The binder covers a largely helical surface of the target, a sensor of an ECF-type sigma factor from Bacteroidota. Two separate stretches of the chain form most of this patch, which mixes hydrophobic and charged side chains. The binder is a 122-residue nanobody, numbered sequentially along its chain rather than by an antibody scheme. All structures and all gains or losses in binding described here come from computation, and none has been checked by experiment.

Target sequence: MNKICKIFIAIIVFASISGATKAQENKTDKEQQIKSQKIAFFTEKIGLTPAEAEKFWPVYNDYWAIKNNIIAERKEKMSYFAENSNKMSQAELTEYADKYIKYEGQLAELLNEYHIKFKMILPIEKVMRIYQADYEFKTYLLKKIKDSGKENE

Starting nanobody: QVQLQESGGGLVQAGGSLRLSCAASGTTISDNYMGWYRQAPGKERELVASITDDGSTNYADSVKGRFTISRDNAKNTVYLQMNSLKPEDTAVYYCAVLVFDRNRRGGTRLYWGQGTQVTVSS

Modelled complex:
């Protein structure tokens, strides 16, 4: 897990504590700020025109929602293993290991499906810039987090 | 339901021309993104040309200057004019529509026609 993913996980985990109302409000504000920063970063990095952005974001958000559901299922299985591995049979361990790898296949297949769709919407150079933006966003978000110690977010 | 029917494929000599048609039902092509893909034996399906709801077009580099995508909104039909055909253009050509279903989360769906064979002989 990179630092950006650890920060997201930590924010979510803290929402379950007895101070959950304030932690959940802070988590929601931070999630909305991160989403807004992603939109701004991707729009600029890809070089989306207003017409392209109108077509791009519905497709990308659909991809992102499906991706996040797969990742959440994967995390749930890993959490169950972490809590219960000493109680799991060899058959259960095999099932969990096999299923974990199937999630990786699902994520790759999902991206391939959406690659086909992105090519319908944007010139191929801008399609490649989607993947560049995704690759670089982790670094961008880490820099914004460091800088947020100096700014209101 | 969304249905796409391709026609106009066939056998043609290199240097010749063909015009493919894709009649759509169950969706309005002017509200959606339309495209032509092709798949040669042993190869992955690839984008050939697309046209968006505002009429903007996109082409694969291998077909630029030879192929033209167009549409007739009154007939709910998309066309691919293929000129200067080469043996490398031999493939099954598929019409596709990307539909935005505003009534469902995750509602962008890609629908496919059954395909039409284009064979270009040398």
């Amino acid at each position: 897990m990179n630092k950006i993913c650890k920060i997201f996980i930590a924010i979510i985990v803290f929402a379950s504590i007895s101070g959950a109302t304030k932690a959940q409000e802070n988590k929601t504000d931070k999630e909305q700020q991160i989403k807004s920063q992603k939109i701004a970063f991707f729009t600029e990095k890809i070089g989306l025109t207003p017409a392209e952005a109108e077509k791009f974001w519905p497709v990308y958000n659909d991809y992102w929602a499906i991706k996040n559901n797969i990742i959440a299922e994967r995390k749930e299985k890993m959490s169950y293993f972490a809590e219960n591995s000493n109680k799991m049979s060899q058959a259960e361990l095999t099932e969990y290991a096999d299923k974990y790898i199937k999630y990786e296949g699902q994520l790759a297949e999902l991206l391939n499906e959406y690659h086909i769709k992105f090519k319908m919407i944007l010139p191929i150079e801008k399609v490649m810039r989607i993947y560049q933006a995704d690759y670089e966003f982790k670094t961008y978000l880490l820099k914004k987090i460091k800088d947020s110690g100096k700014e209101n977010e | 339901q969304v249905q796409l029917q391709e026609s106009g494929g066939g056998l043609v000599q290199a240097g010749g021309s063909l015009r493919l048609s894709c009649a759509a039902s169950g969706t309005t092509i002017s509200d959606n993104y339309m495209g032509w893909y092709r798949q040669a034996p042993g190869k992955e399906r690839e984008l050939v040309a697309s046209i968006t709801d505002d009429g903007s077009t996109n082409y694969a580099d291998s077909v630029k200057g030879r192929f033209t995508i167009s549409r007739d909104n009154a007939k709910n039909t998309v066309y691919l004019q293929m000129n200067s055909l080469k043996p490398e253009d031999t493939a099954v050509y598929y019409c596709a529509v990307l539909v935005f279903d505003r009534n469902r989360r995750g509602g962008t769906r890609l629908y496919w026609g059954q395909g039409t064979q284009v064979t270009v002989s040398s």

Each round mutates the parent sequence, meaning the best design so far, and is compared with it.

Q: What does p.Gly106Leu do in the binder's CDR3?

A: Predicted affinity is essentially unchanged. Leucine offers a hydrophobic side chain where there was none, yet like glycine it only grazes target Asp62. Elsewhere, binder Asn58 loses its hydrogen bond to the backbone of target Leu122. The starting design remains the parent sequence.

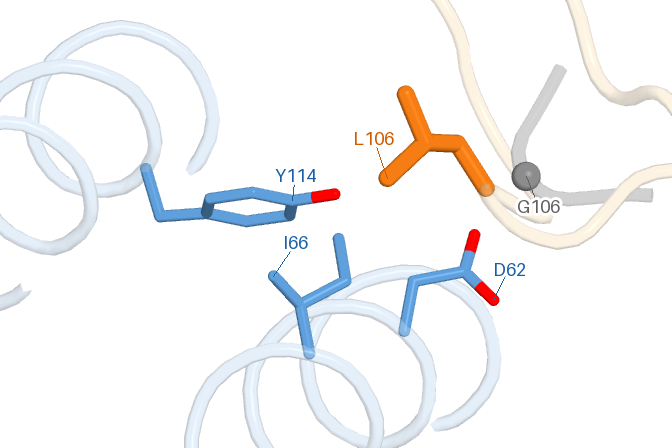
Close-up of p.Gly106Leu near target Asp62, Ile66 and Tyr114, with the old side chain gray, the new one orange and target residues blue. In every panel, a dashed line is a polar contact in that particular model; some don't hold up in repeat predictions, and the text doesn't count them.

Q: How does the design respond to p.Tyr33Val in CDR1 together with p.Gly107Ile in CDR3?

A: Predicted affinity increases greatly, and both mutations enter the parent sequence. Val33 keeps the tyrosine's contacts with target Lys55, Met120 and Ile121, while position 107 still only brushes target Asp62. Binder Phe100, Thr108 and Leu110 gain packing on target Lys55, Pro58 and Met120, respectively. Binder Thr52 and Asp54 lose hold of target Lys55, and Asn58 loses its bond to the target Lys119 backbone. A smaller residue at 33 may let CDR3 settle closer, but neither mutation can be credited separately.

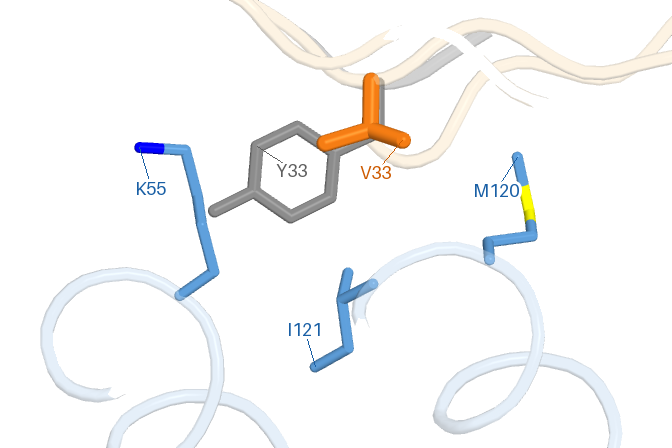
Close-up of p.Tyr33Val with target Lys55, Met120 and Ile121.

Q: What follows from p.Ser50Tyr in CDR2?

A: The mutation is computed to be unfavorable and is dropped. Serine packs against target Met120 and hydrogen-bonds to its backbone. Tyrosine spreads over target Lys119, Met120 and Ile121 but gives up that bond, and binder Val33 loses target Ile121. The broader contact apparently does not make up for a small, well-placed hydroxyl.

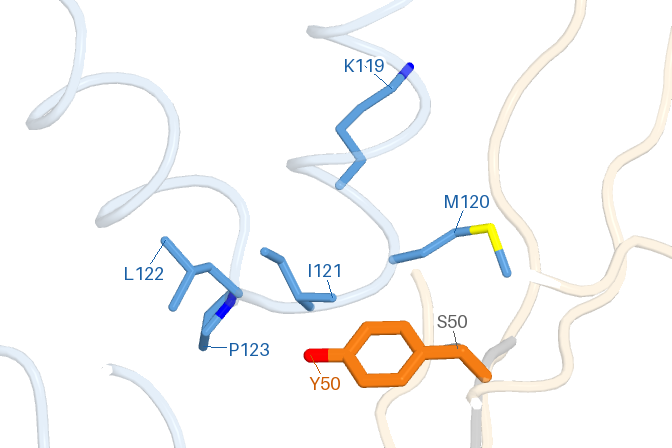
Close-up of p.Ser50Tyr beside the target segment from Lys119 to Pro123.

Q: What is the effect of p.Phe100Tyr in CDR3?

A: It is computed to be neutral, so the parent sequence stands. Either ring lies against target Lys55, Pro58 and Val59. The added hydroxyl accompanies a hydrogen bond to the Lys55 backbone, and binder Thr108 gains one to target Lys117. These bonds may merely replace bonds to water, leaving the shared ring packing to do the work.

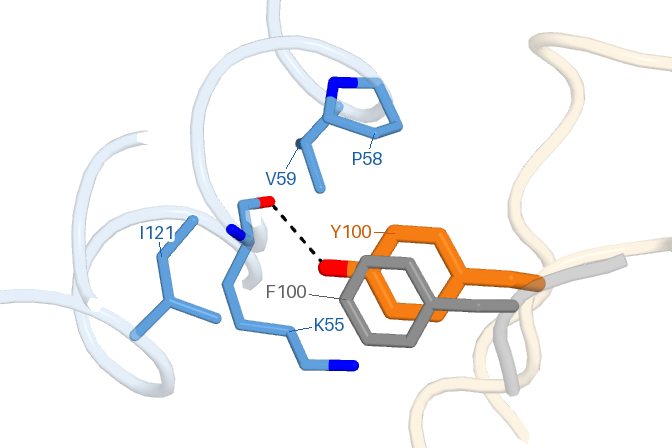
Close-up of p.Phe100Tyr with target Lys55, Pro58, Val59 and Ile121.

Q: And if p.Phe100Tyr is combined with p.Leu98Ala, also in CDR3?

A: Predicted affinity decreases sharply, and the pair is discarded. No reliable binding arrangement emerges. In the parent sequence, Leu98 rests on target Lys117 and Met120, which alanine is probably too short to reach. Since the tyrosine alone is tolerated, the loss of leucine is the likely cause.

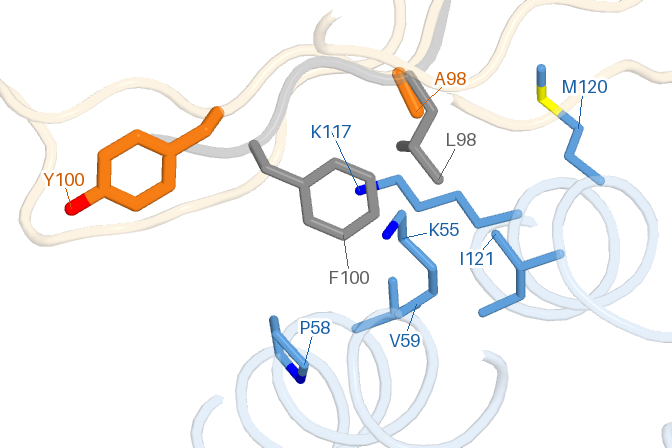
Close-up of p.Phe100Tyr and p.Leu98Ala with target Lys55, Pro58, Val59, Lys117, Met120 and Ile121.

Q: How does p.Ile29Leu in CDR1 fare?

A: It is computed to be favorable and joins the parent sequence. Neither isomer makes a lasting contact with the target, so direct contacts do not explain the gain. Binder Asn58 recovers hydrogen bonds to the backbone of target Lys119 and Leu122, and Ala96 gains packing on target Met120. Meanwhile binder Val33 loses target Ile121, and Leu110 loses Met120. A subtle reseating of the loops is plausible.

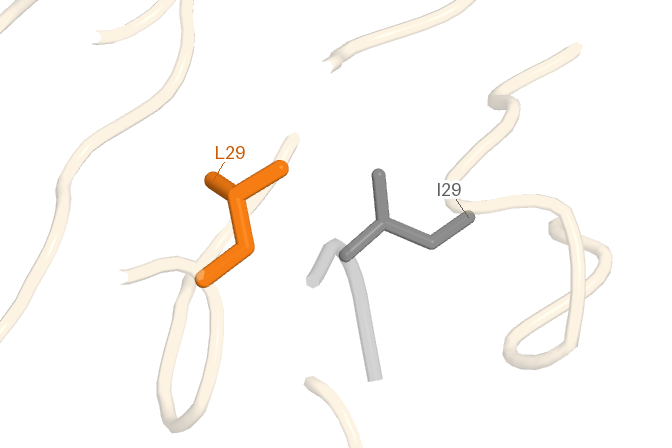
Close-up of p.Ile29Leu, with no target residue near enough to be drawn.

Q: What happens with p.Leu110Trp in CDR3?

A: Predicted affinity decreases steeply, and leucine stays. Leucine packs on target Ile116 and Lys117, whereas tryptophan lies on Lys117 and Met120. Binder Leu98 loses its contacts with those same residues, and Thr108 loses its backbone hydrogen bond to target Lys117. The large indole seems to take up its neighbors' space.

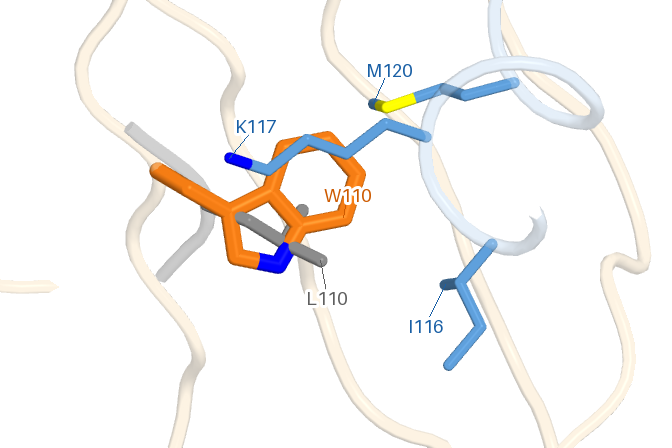
Close-up of p.Leu110Trp with target Ile116, Lys117 and Met120.

Q: What does p.Ile107Val do in CDR3?

A: Predicted affinity holds about level, and isoleucine is retained. Both branched side chains make only glancing contact with target Asp62, so removing a carbon presumably uncovers little.

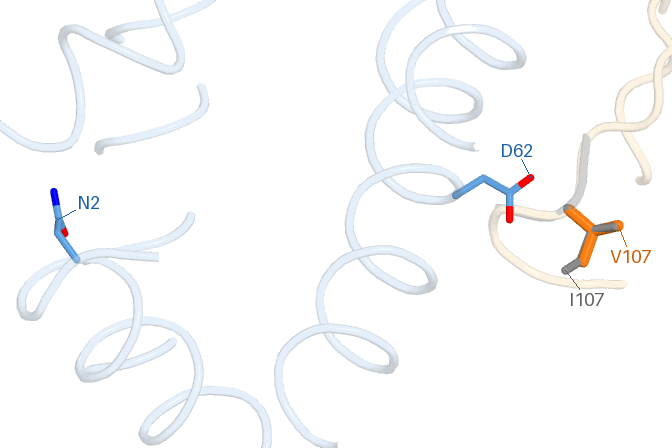
Close-up of p.Ile107Val with target Asn2 and Asp62.

Q: How does the design respond to p.Asn58Trp in CDR2?

A: The mutation is computed to be strongly unfavorable and is not kept. The asparagine amide hydrogen-bonds to the backbone of target Lys119 and Leu122. Tryptophan trades this for packing on target Pro123, and binder Thr108 loses its backbone bond to target Asp62. Exposed backbone here appears better served by a compact polar partner than by a ring.

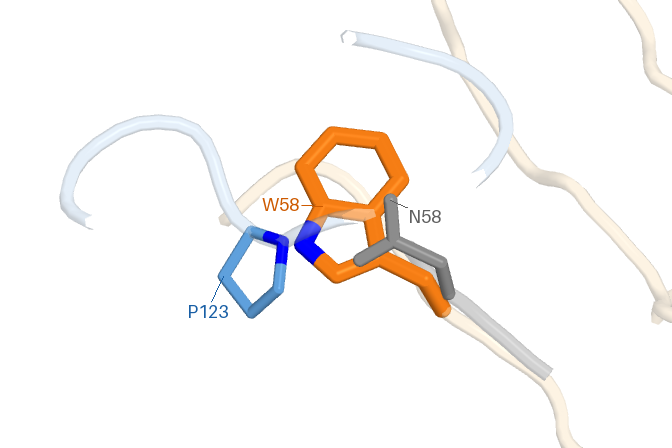
Close-up of p.Asn58Trp with target Pro123.

Q: What about p.Asn58Trp together with p.Gly35Met in CDR1?

A: Predicted affinity decreases markedly, leaving the parent sequence in place. The complex cannot be modelled with confidence. Gly35 sits just within reach of target Met120, so methionine might crowd it. However, the tryptophan is already damaging alone, and methionine's own effect remains unknown.

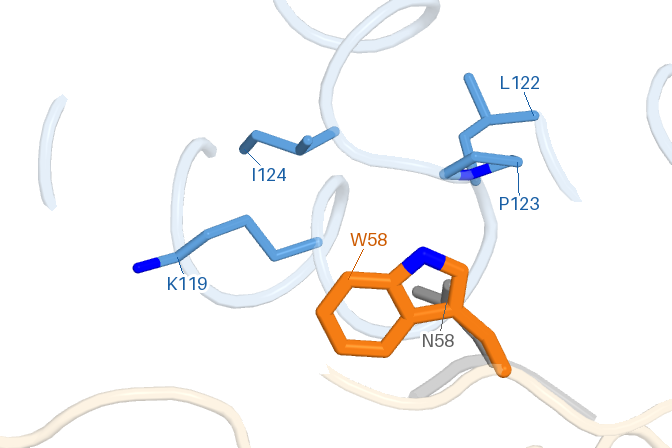
Close-up of p.Asn58Trp with target Lys119, Leu122, Pro123 and Ile124.

Q: What is the effect of p.Arg105Ser in CDR3?

A: The computed effect is negligible, and arginine stays. Neither residue engages the target consistently, which fits the tolerance for swapping a long, positive side chain for a short, neutral one.

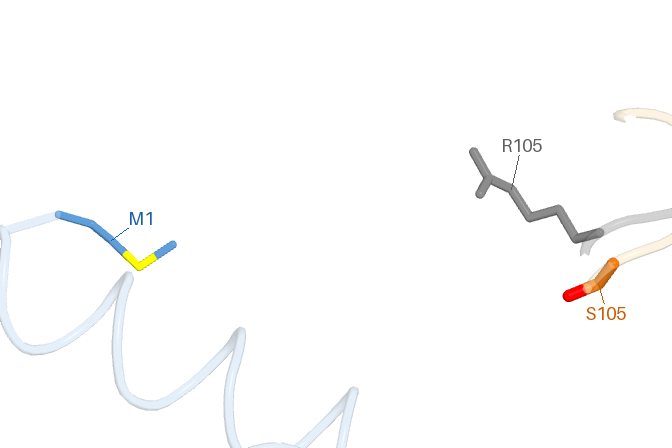
Close-up of p.Arg105Ser with target Met1.

Q: How does p.Leu110Asp in CDR3 fare?

A: It is computed to be highly unfavorable and is set aside. Aspartate forms a salt bridge with target Lys117 but gives up leucine's packing on target Ile116. Binder Thr108 also loses its backbone and side-chain hydrogen bonds to Lys117. As with tryptophan, the replacement seems to disturb the neighbors, and the new charge pair does not compensate.

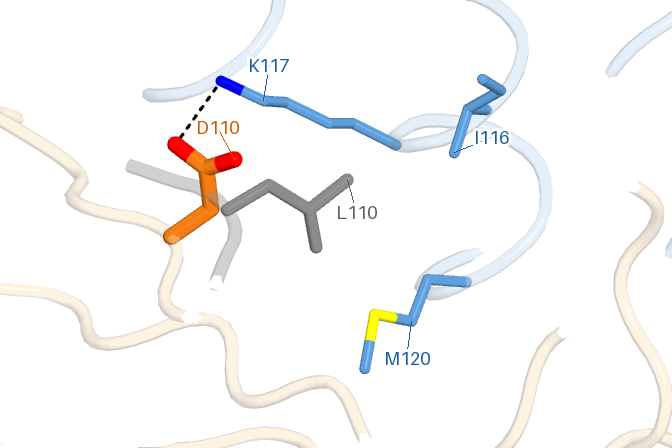
Close-up of p.Leu110Asp with target Ile116, Lys117 and Met120.

Q: What follows from p.Val33Trp in CDR1 with p.Thr108Asn in CDR3?

A: Predicted affinity decreases by a wide margin, and neither is adopted. There is no dependable model of this complex. In the parent sequence, Val33 fits against target Lys55 and Met120, where tryptophan may be too bulky. Thr108 packs on target Pro58 and Val59 while hydrogen-bonding to target Asp62 and Lys117, a dual role that asparagine may not reproduce. Either mutation could be responsible.

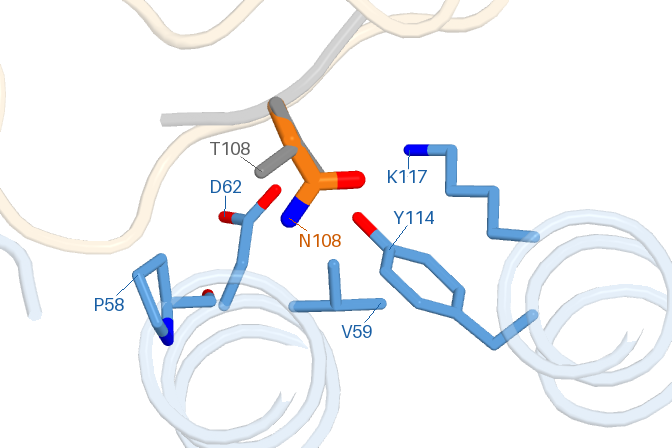
Close-up of p.Thr108Asn with target Pro58, Val59, Asp62, Tyr114 and Lys117.

Q: What happens with p.Ser50Asp in CDR2 and p.Phe100Asp in CDR3?

A: The pair is computed to be very unfavorable and is dropped. No convincing docked structure results. Asp50 would put a negative charge against target Met120 and its backbone, while Asp100 would remove the ring covering target Lys55, Pro58 and Val59. Both could impose a cost for burying charge, but their effects cannot be separated.

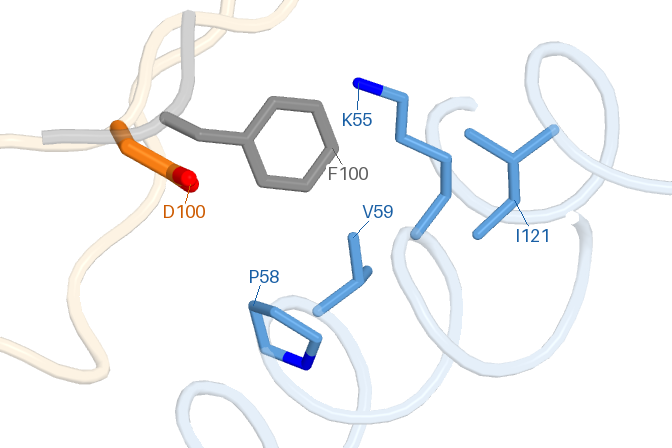
Close-up of p.Phe100Asp with target Lys55, Pro58, Val59 and Ile121.

Q: What does p.Gly106Leu in CDR3 do on the current parent sequence?

A: Predicted affinity increases, and the mutation is carried forward. Glycine only skims target Pro58 and Asp62, but leucine now packs on Asp62 and Ile66. Binder Ile107 gains packing on target Pro58 and a backbone hydrogen bond to Asp62, and Leu110 regains target Met120. The same mutation was neutral in the first round, so the intervening changes at 29, 33 and 107 probably position the loop to use it.

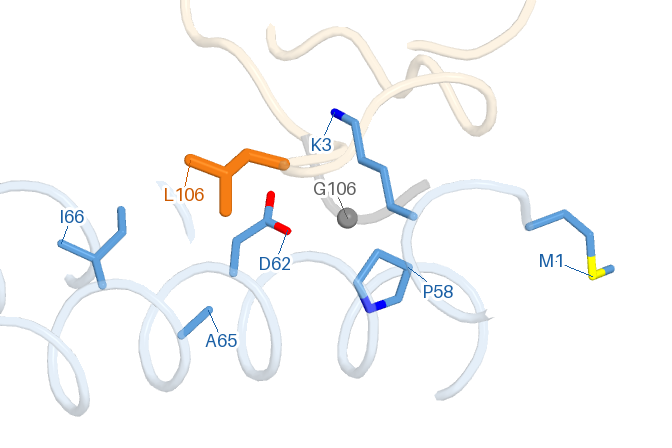
Close-up of p.Gly106Leu with target residues including Pro58, Asp62, Ala65 and Ile66.

Q: How do p.Ser50Asn and p.Asp53Glu, both in CDR2, fare together?

A: They are computed to be unfavorable, so the parent sequence stands. Asn50 keeps the hydrogen bond to the target Met120 backbone but loses serine's packing. Glu53 keeps the salt bridge to target Lys55, yet brings its negative charge near target Glu54. Binder Asp31 loses its own bridge to Lys55, and Asn58 loses its bonds to target Lys119 and Leu122. Poorer fit and charge repulsion may both contribute.

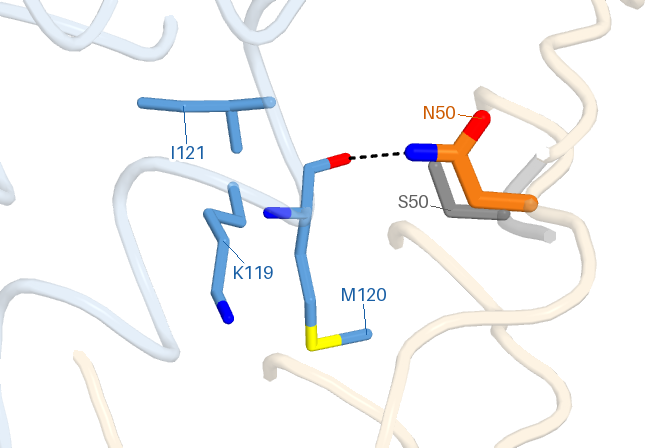
Close-up of p.Ser50Asn with target Lys119, Met120 and Ile121.

Q: What about p.Val33Asp in CDR1 with p.Arg105Pro in CDR3?

A: Predicted affinity decreases drastically, and both are rejected. The binder's placement becomes uncertain. Aspartate would replace valine's nonpolar contact with target Lys55 and Met120 with a charge. Arg105 only brushes target Asp62 and tolerated serine earlier, but proline restricts the backbone and could reshape the loop. Neither can be singled out.

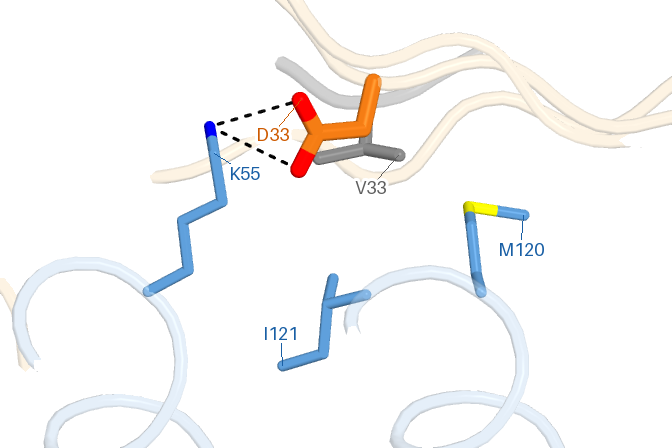
Close-up of p.Val33Asp with target Lys55, Met120 and Ile121.

Q: What is the effect of p.Leu98Phe with p.Leu110Phe in CDR3?

A: The combination is computed to be strongly unfavorable and is not kept. Both leucines pack on target Lys117 and Met120. Phe110 preserves those contacts, while Phe98 leaves Met120 and lies on target Val59, Lys117 and Ile121. Binder Leu106 loses target Ile66, and Ile107 loses its packing on Pro58 and its backbone bond to Asp62. Together, the rings appear to push CDR3 out of position.

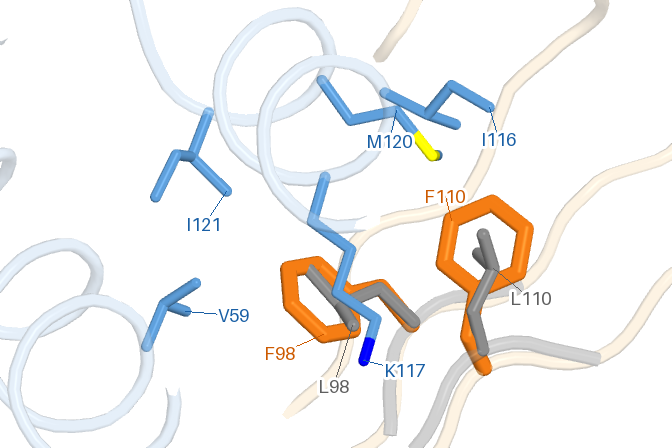
Close-up of p.Leu98Phe and p.Leu110Phe with target Val59, Ile116, Lys117, Met120 and Ile121.

The best design overall carries p.Ile29Leu, p.Tyr33Val, p.Gly106Leu and p.Gly107Ile. Its interface is modelled with confidence, and its predicted affinity is far above that of the starting nanobody.

Final nanobody: QVQLQESGGGLVQAGGSLRLSCAASGTTLSDNVMGWYRQAPGKERELVASITDDGSTNYADSVKGRFTISRDNAKNTVYLQMNSLKPEDTAVYYCAVLVFDRNRRLITRLYWGQGTQVTVSS

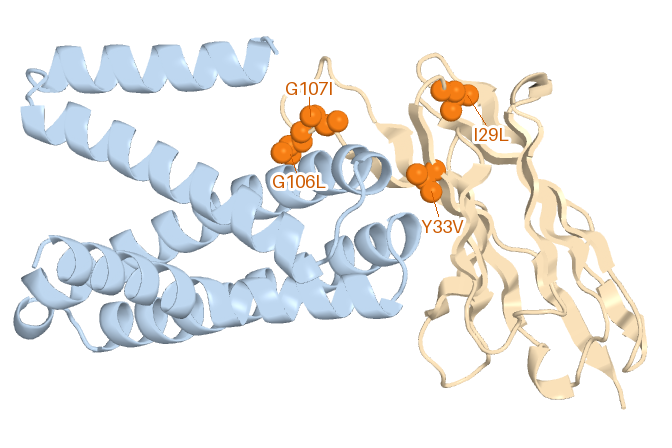
The whole final complex, with the target pale blue, the binder pale orange and side chains that differ from the start shown as orange spheres.

Around target Ile116, Lys117 and Met120, the predictions favor closely fitted hydrophobic side chains: binder Val33, Ala96, Leu98 and Leu110, backed by framework Tyr37 and Trp112. The target's backbone from Lys119 to Leu122 is best met by small polar partners, binder Ser50 and Asn58.

On the other stretch, the predictions favor phenylalanine or tyrosine at binder position 100, over target Lys55, Pro58 and Val59. Binder Thr108 links target Asp62 and Lys117, while Asp31 and Asp53 pair with target Lys55. Leucine at binder 106 extends the packing to target Ile66 when the surrounding loops suit it. Binder positions 105 and 107 tolerate serine and valine, respectively, in the setting tested.

The predictions argue against large rings at binder 50, 58 and 110, against shrinking Leu98, and against aspartate at 110. Paired mutations also suggest caution with charge at 33, 50 and 100. Above all, they disfavor a new contact gained at the expense of the neighbors' packing and hydrogen bonds.